The target is a universal stress protein from Enterobacterales.

Target sequence: MHKTILIPIDLNTGALSSNVISEVNDYARDKNVKFHFVTVILPSEQLFDYGLTFPVMTDNAKSEDQRIKFLLEKLEKITDEFDVQKNQISTGVLLGSPAEAIIENAEKIKADLIIIGSKNPTLKSRLLGSTASALIHYANISVLVVR

Starting binder sequence: DEEEWRKMLAAVEFVRLGLDDLDDDGLRRYRSSARARLAKYRRERPPSPDRVSAQEKVIAYATSLLREQRRARQ

Predicted complex (target, then binder):
């Protein structure tokens, strides 16, 4: 039985698959299961390579810490769409390449399952995204790809 | 090269995430800063096409958001 489940969320698409929500809600019927929701972002130096800064509302938003705080708040709002108790939820922001960061985090938190959606959950997008494909090939734990 | 272009597009897409949450004043401030960077990069020799393109894309996106917000107020 799975006790700690890692849920990568892509904030860039803005779309959260109803199938991902349904799968997570089914696991959440077991109140002993914990869910760690994460999003992966580019480090600030990769933005700077192209002369970009991350836009936020405050004058303090130049620091990576303030950018992370902003993204944690967005991620926490997304977790409200799941029918999961607050004591079952944690959130995090990961820096780096999506698949590598997710695998490293799964090891750190001792996750035993990763649940990830396909990139575009329409009929046309039934092909696996690059992150899901990489997780299947390289993760050392079970990966559930939700279509 | 294709790899650098893809990395530039990924960086732009990530910036769009932050732009989506700005109000009109934030969008205009970001756009003004991006226009200053665009002018700088266009003058640089040797040129940096990826940096120029990145600014052009975030400026265009911020402009589109400002147009949407203006339409919504009508």
């Amino acid at each position: 039985m799975h006790k700690t489940i890692l849920i990568p969320i892509d904030l860039n698409t803005g779309a959260l698959s109803s199938n991902v929500i349904s799968e997570v809600n089914d696991y959440a019927r077991d109140k002993n299961v914990k869910f760690h929701f994460v999003t992966v972002i580019l480090p600030s130096e990769q933005l700077f390579d192209y002369g970009l800064t991350f836009p936020v509302m405050t004058d303090n938003a130049k620091s990576e810490d303030q950018r992370i705080k902003f993204l944690l708040e967005k991620l926490e709002k997304i977790t409200d769409e799941f029918d999961v108790q607050k004591n079952q939820i944690s959130t995090g922001v990961l820096l780096g390449s999506p698949a590598e960061a997710i695998i490293e985090n799964a090891e750190k938190i001792k996750a035993d399952l990763i649940i990830i959606g396909s990139k575009n959950p329409t009929l046309k997008s039934r092909l696996l995204g690059s992150t899901a494909s990489a997780l299947i090939h390289y993760a050392n734990i079970s990966v559930l790809v939700v279509r | 090269d294709e790899e650098e272009w893809r990395k530039m597009l990924a960086a732009v897409e990530f910036v769009r995430l932050g732009l989506d949450d700005l109000d009109d004043d934030g969008l205009r401030r970001y756009r003004s800063s991006a226009r200053a960077r665009l002018a700088k990069y266009r003058r640089e020799r040797p040129p940096s096409p990826d940096r120029v393109s990145a600014q052009e894309k975030v400026i265009a996106y911020a402009t589109s958001l400002l147009r949407e917000q203006r339409r919504a107020r009508q």

Binding was never measured, and every structure and effect described here comes from computational prediction.

The first trial changes the binder's Phe14 to Gly and Ala54 to Tyr. In helix 1, Phe14 lies against the target's Ile41, Leu47, Phe54, Arg67 and Leu71, while Ala54, in helix 3, meets target Leu52. The pair is predicted to be damaging. No reliable binding arrangement emerges. Glycine may empty the pocket and loosen the helix, or tyrosine may crowd Leu52.

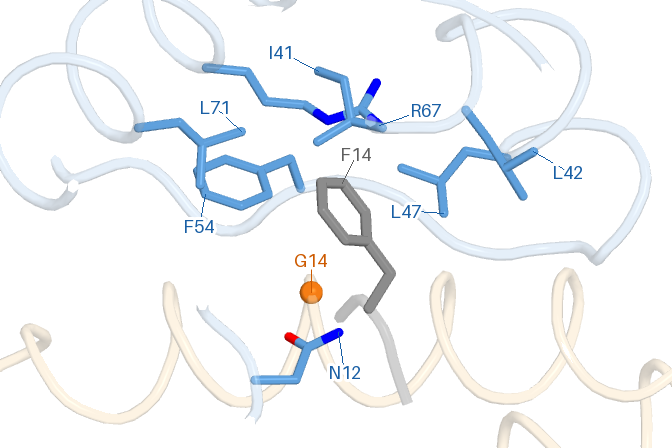
Phe14 to Gly near target Ile41, Leu47, Phe54, Arg67 and Leu71, with the old side chain gray, the new orange and the target's residues blue. In every panel, a dashed line is a polar contact in that particular model; the description keeps to bonds found in a majority of the models.

Trial 2 shortens Glu4 to Asp in helix 1, where the glutamate hydrogen-bonds to target Tyr50, partly through backbone. The substitution is predicted to be tolerated but is not kept. Only the backbone bond survives, suggesting that the other contributes little.

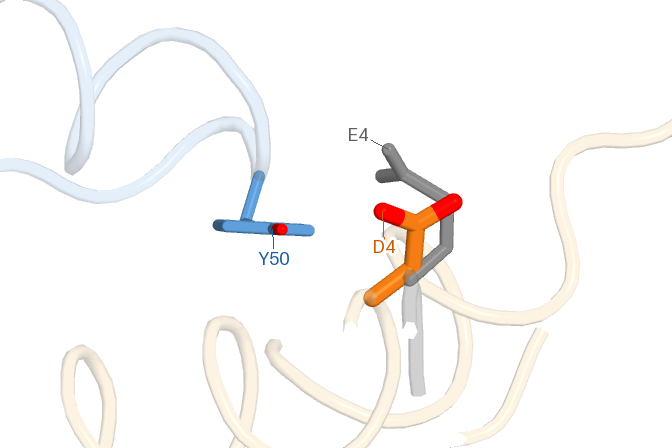
Glu4 to Asp beside target Tyr50.

Trial 3 combines Val12 to Trp with Gln55 to Thr. Val12, in helix 1, grazes target Leu52, and Gln55, in helix 3, hydrogen-bonds to the backbone of target Tyr50 and Gly51. The result is computed to be unfavorable. The binder cannot be placed with confidence, perhaps because tryptophan is too bulky or threonine too short to reach that backbone.

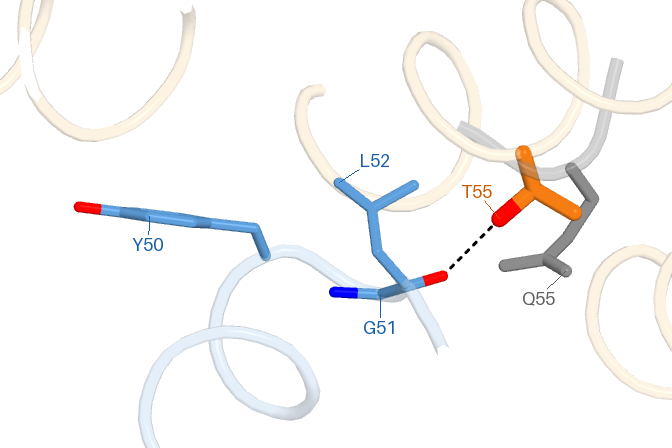
Gln55 to Thr near target Tyr50, Gly51 and Leu52.

Trial 4 takes Ala54 to Ile, again at the contact with target Leu52. This is predicted to be tolerated, and the starting design remains the incumbent. Isoleucine keeps that contact, while around target Tyr50 the binder gains some packing and loses other packing and backbone hydrogen bonds. The exchanges seem to cancel.

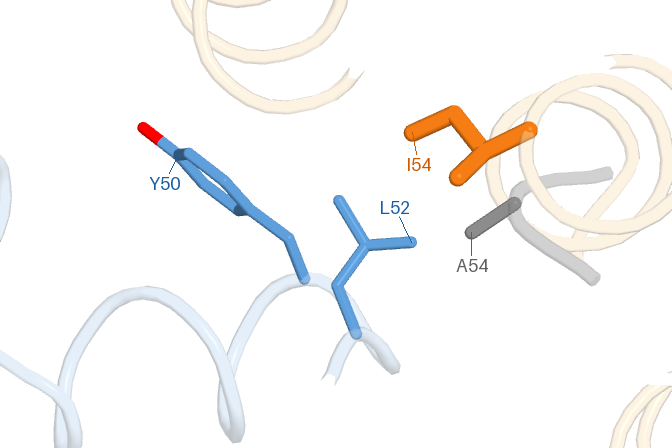
Ala54 to Ile beside target Tyr50 and Leu52.

Trial 5 introduces Leu17 to Phe and Leu22 to Trp. Leu17, in helix 1, touches target Leu11, and Leu22, in the following loop, rests on target Pro55, Val56 and Met57. Together they are predicted to be damaging. The modelled placement becomes uncertain, and either ring could be too large for its site.

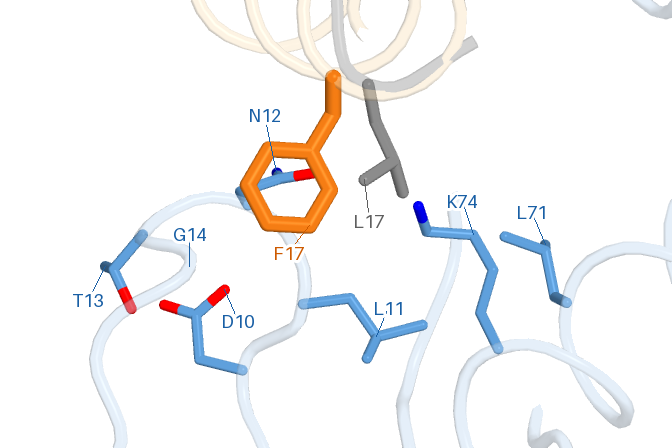
Leu17 to Phe, overlaid on the earlier design's pose, near target Leu11, Asn12, Leu71 and Lys74.

Trial 6 pairs Phe14 to Gln with Arg37 to Lys. Phe14 occupies the pocket that includes target Ile41, Phe54 and Arg67, and Arg37, in helix 2, hydrogen-bonds to the backbone of target Gly51. The combination is computed to be highly favorable and becomes the incumbent. Gln14 still touches Ile41 and Phe54, gives up Leu47 and Leu71, and hydrogen-bonds to Arg67. Lys37 keeps the bond to Gly51, and binder Leu22 loses target Val56. An amide may suit this partly polar pocket better than a ring does, although neither substitution is tested alone.

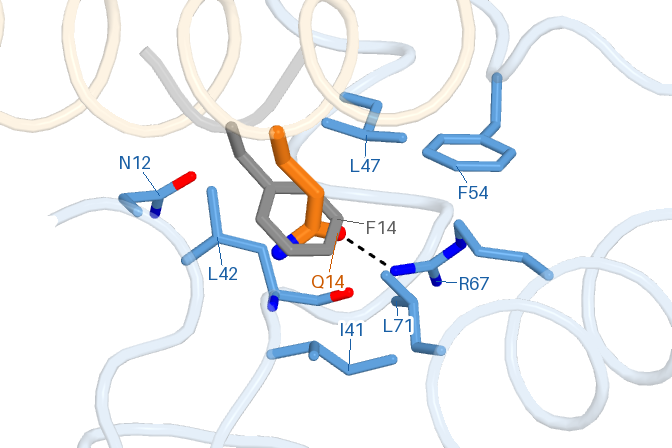
Phe14 to Gln among target Ile41, Leu42, Leu47, Phe54, Arg67 and Leu71.

Trial 7 trims Val12 to Ala, at the glancing contact with target Leu52. The computed effect is neutral, and valine stays. Alanine touches just as lightly, so the extra methyl groups probably do little.

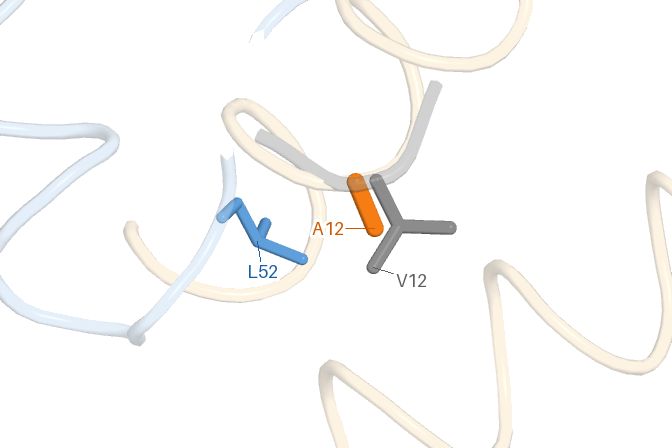
Val12 to Ala near target Leu52.

In trial 8, the substitution is Asp50 to Asn, where binder helix 3 leans on target Tyr50. It is predicted to be tolerated, without displacing the incumbent. Asparagine holds the same contact, which apparently needs no charge.

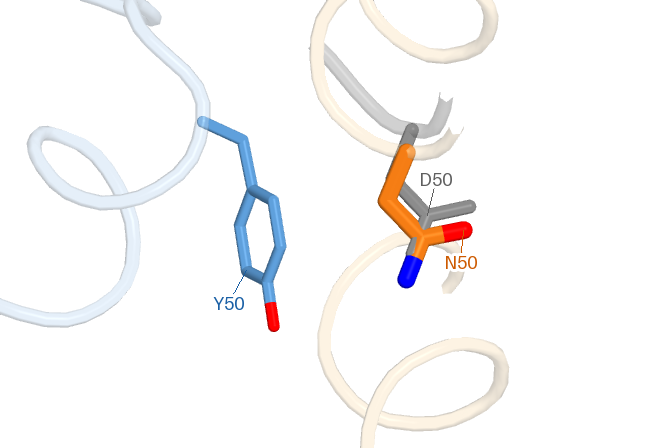
Asp50 to Asn beside target Tyr50.

Trial 9 changes Ser32 to Ala, at a helix 2 position with no consistent target contact. The prediction is essentially unchanged, and serine is retained. Alanine also stays clear of the interface.

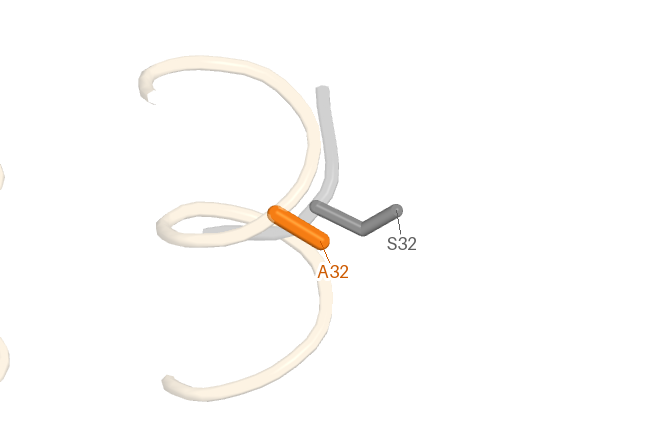
Ser32 to Ala, with no target residue close enough to draw.

Trial 10 makes Leu17 to Tyr and Asp21 to Glu, both in helix 1. In the incumbent, Leu17 touches target Leu71 and Asp21 touches target Phe70. This pair is predicted to be severely damaging. Tyr17 leaves Leu71 to contact target Asn12 and hydrogen-bond to target Asp10, while Glu21 keeps Phe70 and forms a salt bridge with target Lys74. Binder Gln14 gains a bond to the backbone of target Leu42 but loses target Phe54. The lost nonpolar packing may outweigh the new polar contacts, though the blame cannot be divided.

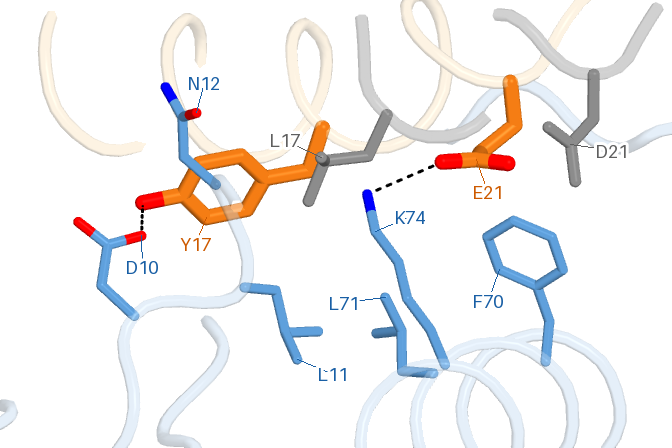
Leu17 to Tyr and Asp21 to Glu near target Asp10, Asn12, Phe70, Leu71 and Lys74.

Trial 11 changes Leu17 to Ile, revisiting the contact with target Leu71. The substitution is predicted to be advantageous and is carried forward. Ile17 keeps Leu71 and adds target Leu11, Asn12 and Lys74. New hydrogen bonds join binder Gln14 to the backbone of target Leu42, and binder Asp20 to target Thr13. Branching nearer the backbone probably seats helix 1 more snugly, and a compact site would also fit the results with phenylalanine and tyrosine.

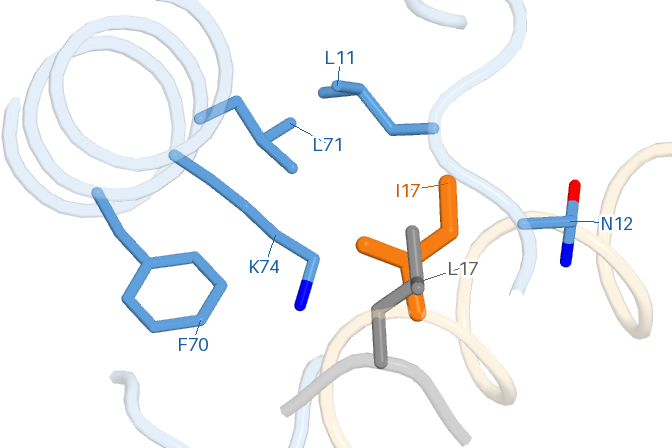
Leu17 to Ile among target Leu11, Asn12, Phe70, Leu71 and Lys74.

Trial 12 brings Glu13 to Thr and Asp21 to Leu into helix 1. Glu13 has a backbone hydrogen bond with target Asn12, and Asp21 now pairs with target Lys74 as well as touching Phe70. The outcome is computed to be strongly unfavorable. Thr13 meets Asn12 without the bond, and Leu21 keeps Phe70 but cannot form the salt bridge. Binder Lys7 also loses target Gln46, and Gln14 loses target Phe54. Either substitution may unsettle the helix's placement.

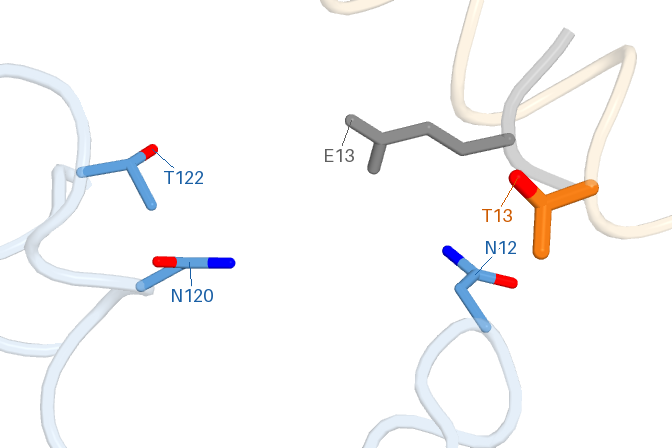
Glu13 to Thr near target Asn12, Asn120 and Thr122.

Trial 13 changes Asp20 to Tyr, late in helix 1, where the aspartate hydrogen-bonds to target Thr13. Its predicted effect is very damaging. Tyrosine finds no lasting partner, and the bond between binder Glu13 and target Asn12 disappears too. The short carboxylate seems to help secure the helix against this target loop.

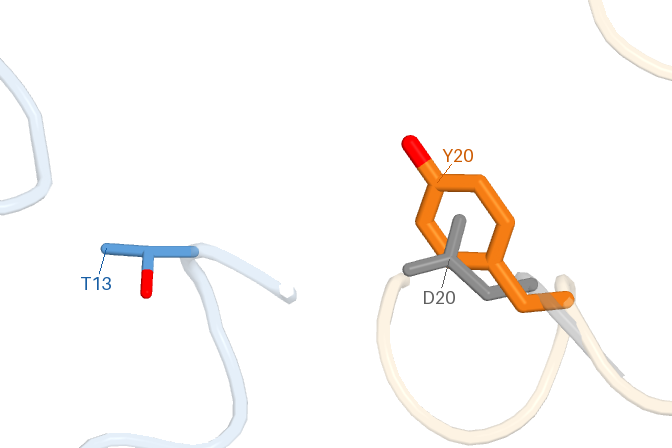
Asp20 to Tyr near target Thr13.

Trial 14 combines Leu19 to Gln with Leu22 to Asn. These leucines, in helix 1 and the next loop, both cover target Pro55. The change is computed to be unfavorable. Both amides merely brush the proline, and the binder loses its contacts with target Gln46 and the backbone bond with Asn12, despite new packing against target Leu47 and Tyr50. The proline ring likely prefers nonpolar neighbors.

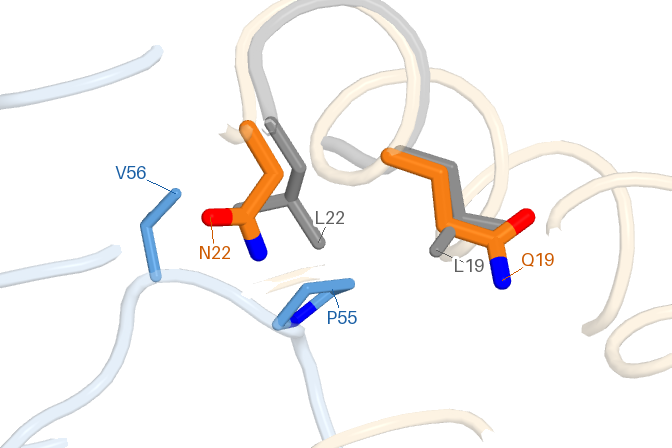
Leu19 to Gln and Leu22 to Asn beside target Pro55 and Val56.

Trial 15 takes Asp50 to Val, against target Tyr50. Valine is predicted to be tolerated, and the incumbent stands. The contact persists, while binder Glu4 trades a hydrogen bond to Tyr50 for packing and Ile17 loses target Leu71. As with asparagine, charge seems dispensable here.

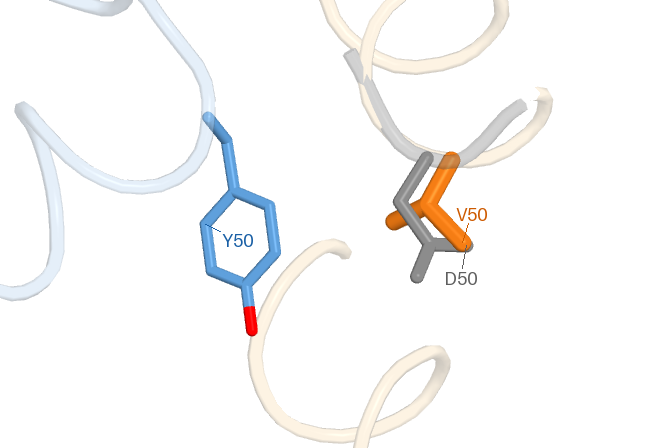
Asp50 to Val beside target Tyr50.

Trial 16 changes Arg51 to Lys in helix 3, where the arginine lies along target Tyr50 and hydrogen-bonds to the backbone of target Asp49. The computed result is about even, so arginine remains. Lysine keeps the packing without the bond, which suggests the bond is expendable.

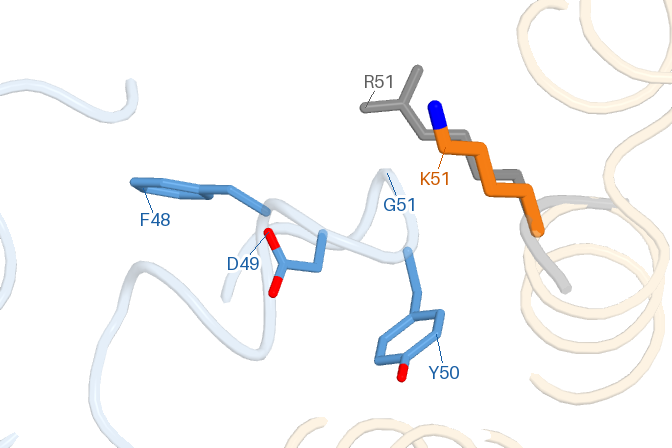
Arg51 to Lys near target Phe48, Asp49, Tyr50 and Gly51.

Trial 17 joins Tyr41 to Phe with Asp50 to Asn. Tyr41, in helix 2, sits over target Gly51, and Asp50 meets target Tyr50. Both together are predicted to be tolerated, and neither is adopted. The contacts are preserved, so the ring at position 41 appears sufficient without its hydroxyl.

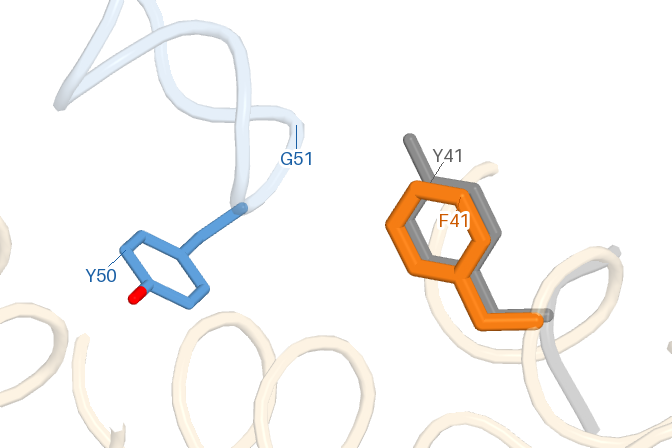
Tyr41 to Phe near target Tyr50 and Gly51.

The best design is the incumbent from trial 11, carrying Phe14 to Gln, Leu17 to Ile and Arg37 to Lys. It is computed to be far more favorable than the start, with a confidently modelled interface.

Final binder sequence: DEEEWRKMLAAVEQVRIGLDDLDDDGLRRYRSSARAKLAKYRRERPPSPDRVSAQEKVIAYATSLLREQRRARQ

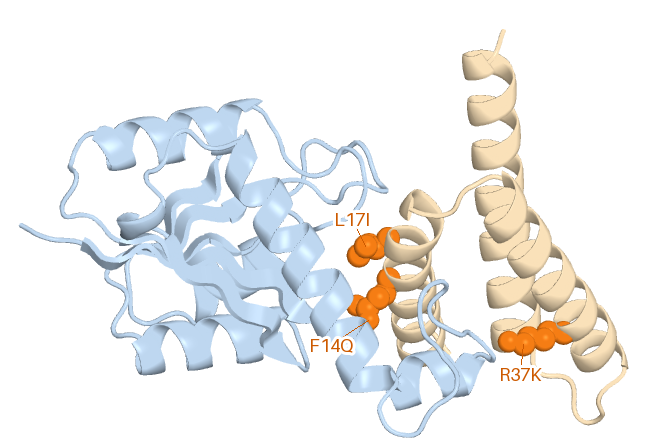
The final complex, with the target pale blue, the binder pale orange and the side chains that differ from the start as orange spheres.

The predictions favor a binder whose first helix combines close packing with well-placed polar groups. They favor glutamine at position 14, reaching target Arg67 and the Leu42 backbone, at least alongside Lys37. Position 17 does best with a compact, branched isoleucine between target Leu11 and Leu71, and position 20 with aspartate facing target Thr13. Paired substitutions suggest, less firmly, keeping binder Glu13 by target Asn12, Asp21 by target Lys74, leucines 19 and 22 over target Pro55, and Gln55 against the backbone of target Tyr50 and Gly51.

Binder positions 4, 32, 41, 50 and 51 accept modest changes, as do 12 and 54 if the side chain stays aliphatic. The predictions argue against tyrosine at 20 and, on evidence from pairs only, against glycine at 14, polar residues over Pro55, and aromatic rings at 12, 17, 22 and 54.